User: The target is 4a-hydroxytetrahydrobiopterin dehydratase.
Its sequence: MPFTQEEIEAHLEKLEGWELEEGRWIVRKYNFSSFMKGIAFVDEVAAISEAFNHHPFITIDYKTVTLRLTSWDDGGIMAVDIKEAQQYNEAFEKMRSSH
The starting 70-residue minibinder: MSLYIYINYPLPDGKVAKIPIRFDRDPATGRRRMTRLRVRFEGDGFDSDDERYVRAEIELLAEQLARPAR

This is the structural model for those sequences.
């Protein structure tokens, strides 16, 4: 069963930068110093999404990458969406800590 | 599995290329292949040089994203 809005908000308190959108999407924007660094991040996102067999919507506005997640077939946000968002945050942090 | 990426790529003079891209995974090799590309230009004064430039940039991106999943 999809999470209630209250449950989603509780999970989002632990997820840096992710916000609830329209009651059915969780969304985060990631900013990069160059277009190609954003592309490198999208490459990591693609790999993670394949491992989950669950893919976000990806928008690239030059140096800003936006990820949007929902479990469409389940009618809302599921545990997989939260877990996947966590891994995207971890990937982003690893990229920021490398030179 | 299909990967959908929407790119808003700025060009000189305030022009913007809007680029929805679809990749599909070849199950035999694990490589992603670009299976759909549409480039739409917003703003005035686009010409064939602008289009050639954007397409060259997109080909580089497609090559990077065509690598097998890690």
């Amino acid at each position: 069963m999809p999470f209630t809005q209250e449950e989603i908000e509780a999970h989002l308190e632990k997820l840096e930068g992710w916000e609830l959108e329209e009651g059915r999407w969780i969304v985060r924007k990631y900013n990069f110093s160059s277009f190609m660094k954003g592309i490198a991040f999208v490459d990591e996102v693609a790999a993670i999404s394949e491992a989950f067999n669950h893919h976000p919507f990806i928008t690239i506005d030059y140096k800003t990458v936006t990820l949007r997640l929902t479990s469409w077939d389940d009618g809302g946000i599921m545990a997989v969406d939260i877990k996947e968002a966590q891994q995207y945050n971890e990937a982003f942090e690893k990229m920021r800590s490398s030179h | 599995m299909s990967l959908y990426i929407y790119i808003n790529y700025p060009l000189p003079d305030g022009k913007v290329a809007k680029i929805p891209i679809r990749f599909d995974r070849d199950p035999a090799t694990g490589r992603r292949r670009m299976t759909r590309l549409r480039v739409r230009f917003e703003g005035d004064g686009f010409d064939s040089d602008d289009e050639r430039y954007v397409r060259a940039e997109i080909e580089l991106l497609a090559e990077q994203l065509a690598r097998p999943a890690r």
Where does the binder sit?

Reply: It pairs its first strand with the target's strand at I58 to D61 and lays a helix against the target's helical stretch from F35 to E50. All structures and binding effects here are computed, not measured.

User: What does the binder swap L61F do to binding?

Reply: Nothing, as predicted. In the binder's helix, leucine rests against the target's I39, and phenylalanine also reaches F35. A salt bridge from the binder's R70 to the target's D43 disappears, perhaps offsetting that gain. The starting design remains the running best.

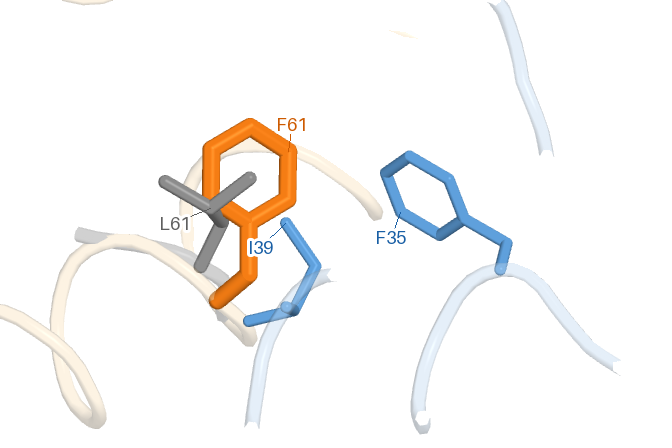
L61F beside the target's F35 and I39, with the old side chain gray, the new one orange and target residues blue. Here and below, any dashes link polar atoms that lie close in one sampled model; the description keeps to bonds found in a majority of the models.

User: Briefly, how does Q64M change binding?

Reply: It leaves predicted binding about as is. Methionine keeps this helix position's contact with the target's I39 and adds M36, but the extra nonpolar contact seems to buy little. Glutamine stays.

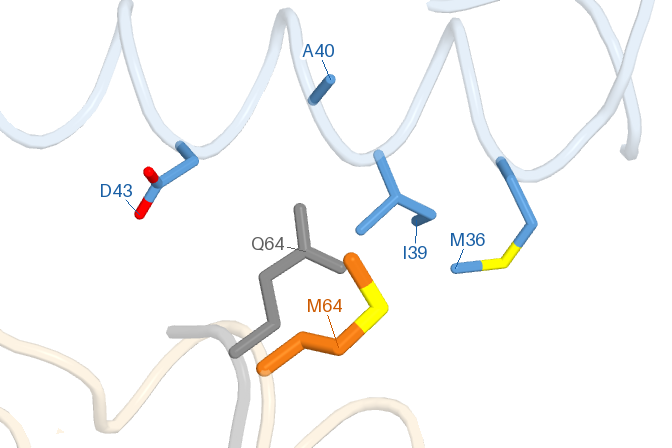
Q64M with the target's M36, I39, A40 and D43.

User: Is the binder worse after L61A than the running best?

Reply: No, it is predicted to bind far better, and this design becomes the running best. Alanine touches the target's F35 as well as I39. The binder's I5 gains the target's V42, its Y9 gains Y62, and its R32 forms a salt bridge with E50. The smaller side chain may let the whole binder settle closer.

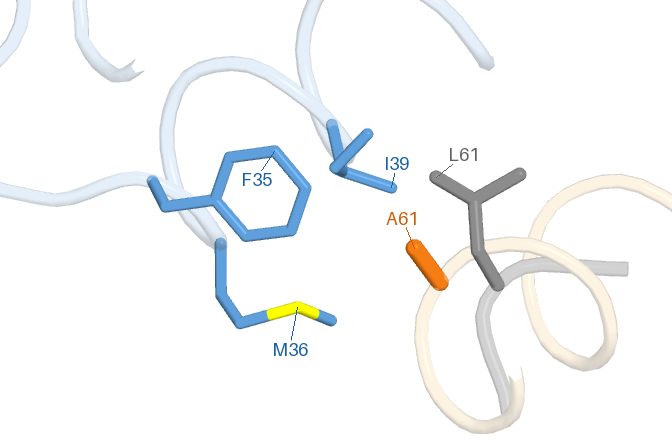
L61A with the target's F35, M36 and I39.

User: How would binding shift with L3I?

Reply: It would likely weaken, so leucine stays. In the binder's first strand, L3 lies against the target's A46. Isoleucine adds the target's E50 and H55, while the binder's E57 loses the target's F35. Branching near the backbone may fit less well here, despite the added contacts.

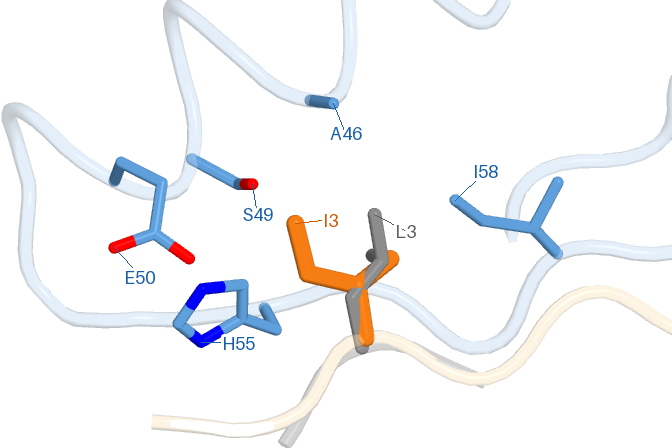
L3I among the target's A46, E50 and H55.

User: What is the verdict on L3E?

Reply: A large predicted decline, and the swap is dropped. Glutamate gives up the target's A46 and brings a negative charge close to its E50. The binder's Y6 also loses backbone hydrogen bonding to the target's I58, so repulsion probably disturbs the strand pairing.

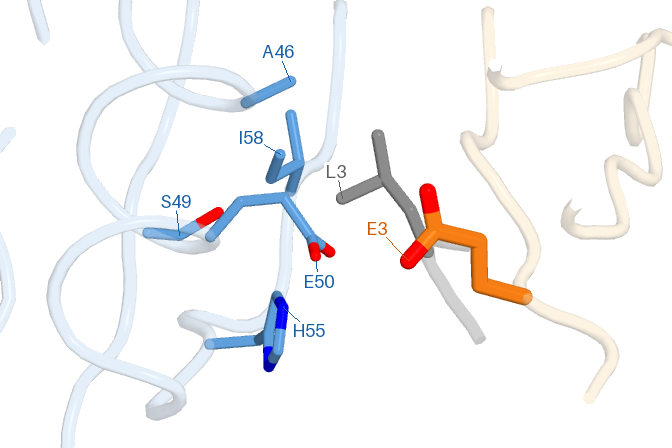
L3E near the target's A46, E50 and I58.

User: What does I7A do to binding?

Reply: It sharply erodes predicted binding. Alanine still touches the target's F35 and I60, as isoleucine does, but the binder shifts. Its I21 and F23 move onto the target's helix, while its I5 loses the target's V42 and its Y6 unpairs from I58. Isoleucine's bulk seems to hold the strand in place, and it stays.

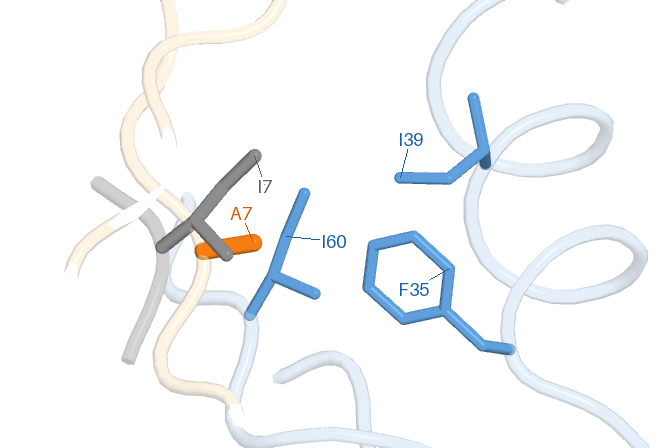
I7A with the target's F35, I39 and I60.

User: Does A61G leave a worse binder than the running best?

Reply: Yes, far worse in the prediction, so alanine stays. Its methyl group meets the target's F35 and I39, whereas with glycine no reliable binding arrangement emerges. Losing that packing and making the helix more flexible could both contribute.

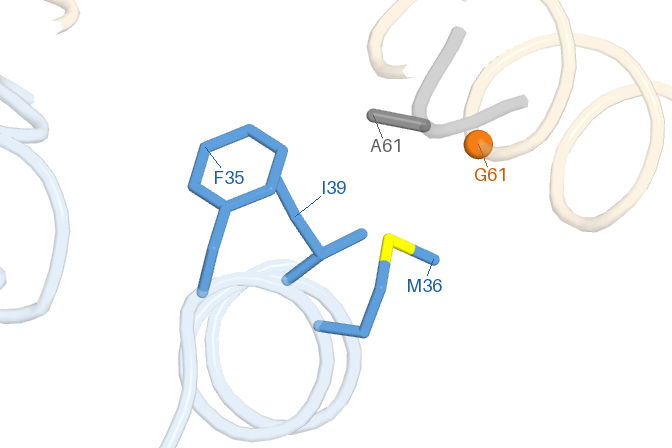
A61G laid onto the earlier design's pose, with the target's F35, M36 and I39.

User: How would binding move with R32K?

Reply: It would probably weaken. From the binder's third strand, arginine bridges the target's D43 and E50, but lysine holds only D43. Arginine's broad charged tip appears better suited to spanning these acids, so it is kept.

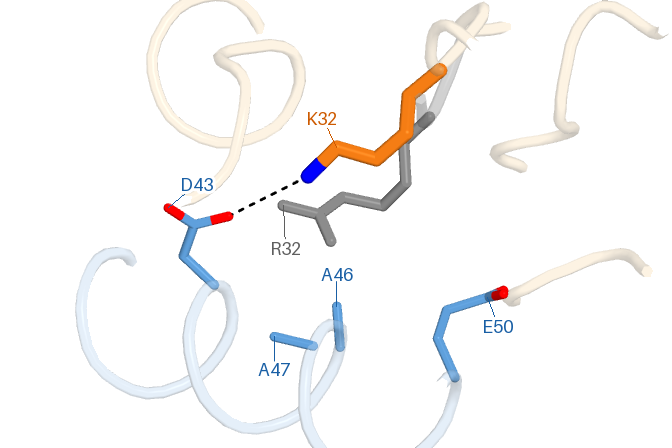
R32K with the target's D43 and E50.

User: In short, what follows from A61W?

Reply: A predicted decline. Tryptophan keeps the target's F35 but trades I39 for M36, and the binder's R32 loses the target's E50. The large ring may prop the helix out of position. Alanine remains.

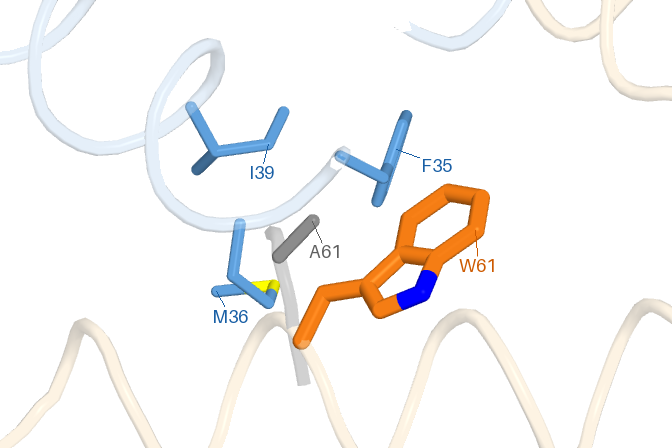
A61W against the target's F35, M36 and I39.

User: How does L65F affect binding?

Reply: It lowers predicted binding, so leucine stays. Both side chains reach from the binder's helix to the target's I39, V42 and D43. The binder's Q64 gains a hydrogen bond to the target's D43, but its E57 loses F35 and its M1 loses N53. The rigid ring may nudge the binder out of place.

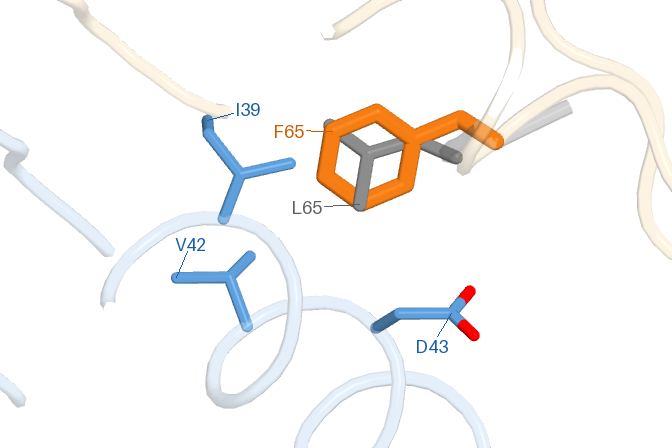
L65F with the target's I39, V42 and D43.

User: Is the binder worse with Q64R than the running best?

Reply: No, it is expected to bind better, and the swap joins L61A in the running best. Arginine keeps glutamine's contact with the target's I39, adds A40 and forms a salt bridge with D43. Since methionine makes no difference here, the charge pairing probably matters most.

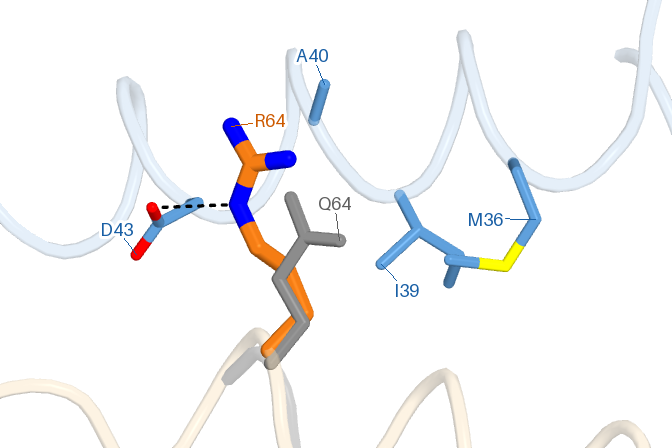
Q64R with the target's I39, A40 and D43.

User: How would binding respond to E57A?

Reply: It would likely weaken. In the binder's helix, glutamate lies against the target's F35, which alanine only grazes. Even a charged side chain can cover a ring with its carbon stem, which may be its role here. E57 stays.

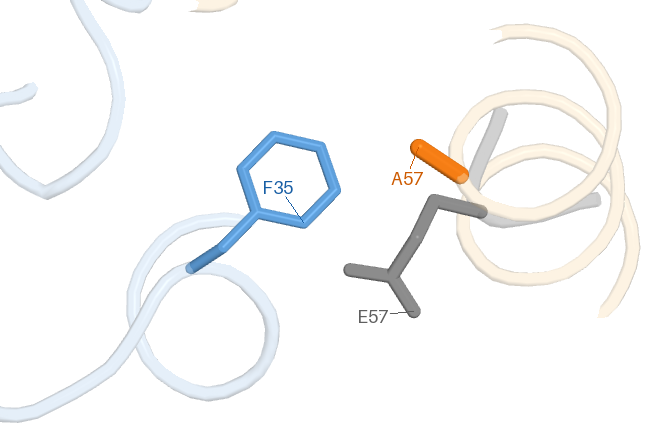
E57A beside the target's F35.

User: What changes in binding with A61V?

Reply: Little, as modelled, so alanine is kept. Valine likewise contacts the target's F35 and I39. The binder's R67 gains a salt bridge to the target's D43, while its I5 loses V42. The position apparently has room for a modestly larger side chain.

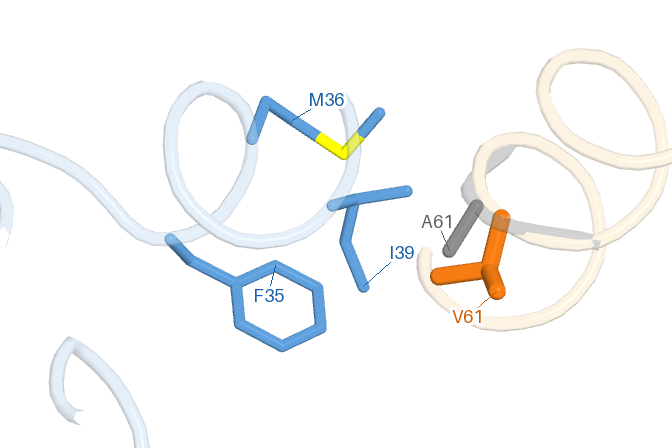
A61V with the target's F35, M36 and I39.

User: What does M1S do to binding?

Reply: It boosts predicted binding and joins the running best. At the binder's tip, methionine only brushes the target's H55, and serine only brushes N53 and H55. These faint contacts do not explain the gain.

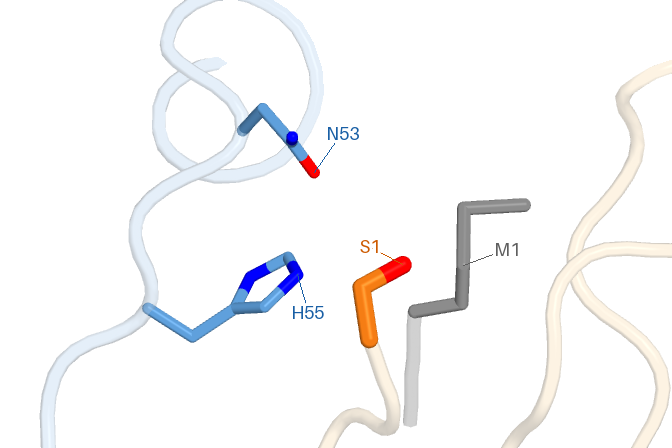
M1S near the target's N53 and H55.

User: Does F23L make the binder worse than the running best?

Reply: Yes, it is predicted to bind worse, so phenylalanine stays. Neither side chain, in the binder's second strand, touches the target consistently. The binder's R32 stops packing against the target's E50, though other contacts form. The effect may be indirect, through the binder's own core.

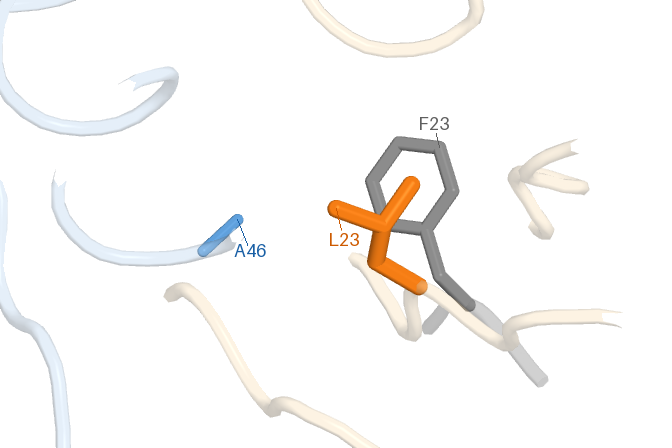
F23L with the target's A46.

User: How would binding shift with S1R?

Reply: It would probably not shift, and serine stays. Serine skims the target's N53 and H55, and arginine skims just H55. With such different side chains faring alike, a specific contact here seems unlikely.

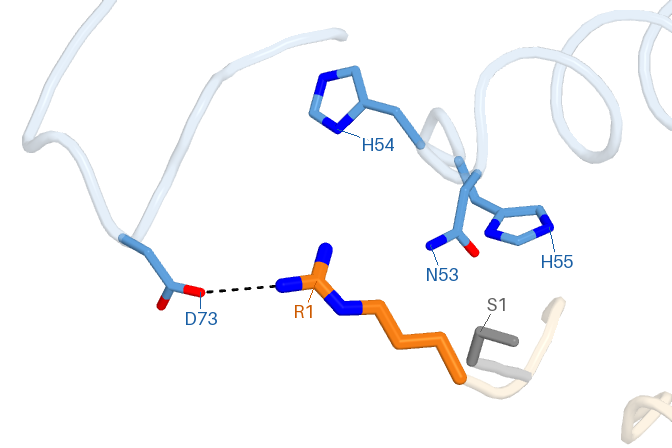
S1R near the target's N53, H54, H55 and D73.

User: Which design is best overall?

Reply: The one carrying M1S, L61A and Q64R. It is predicted to bind far better than the start, with a confidently modelled interface.
Its sequence: SSLYIYINYPLPDGKVAKIPIRFDRDPATGRRRMTRLRVRFEGDGFDSDDERYVRAEIELAAERLARPAR

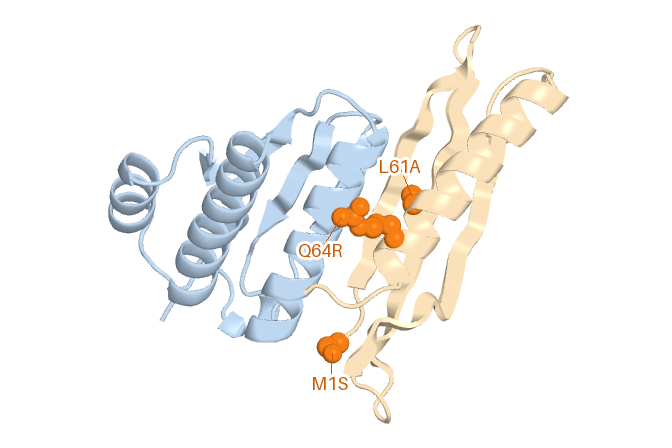
The final complex, with the target pale blue, the binder pale orange and the side chains that differ from the start as orange spheres.

User: What does this target want from a binder?

Reply: The predictions favor a strand whose backbone, at binder Y6 and N8, pairs with the target's I58, I60 and Y62. Along that strand, they favor leucine at 3 against the target's A46 and a bulky nonpolar I7 against its F35 and I60.

In the binder's helix, they favor alanine or valine at 61 facing the target's F35 and I39, leucine at 65, and glutamate's reach at 57. The target's acids are best met by arginines, with binder R64 at D43 and R32 spanning D43 and E50. Away from the main contacts, the binder does best keeping F23, with serine or arginine at 1.

They disfavor a negative charge near the target's E50 and, in the binder, isoleucine at 3, alanine at 7, lysine at 32, glycine or large side chains at 61, and phenylalanine at 65.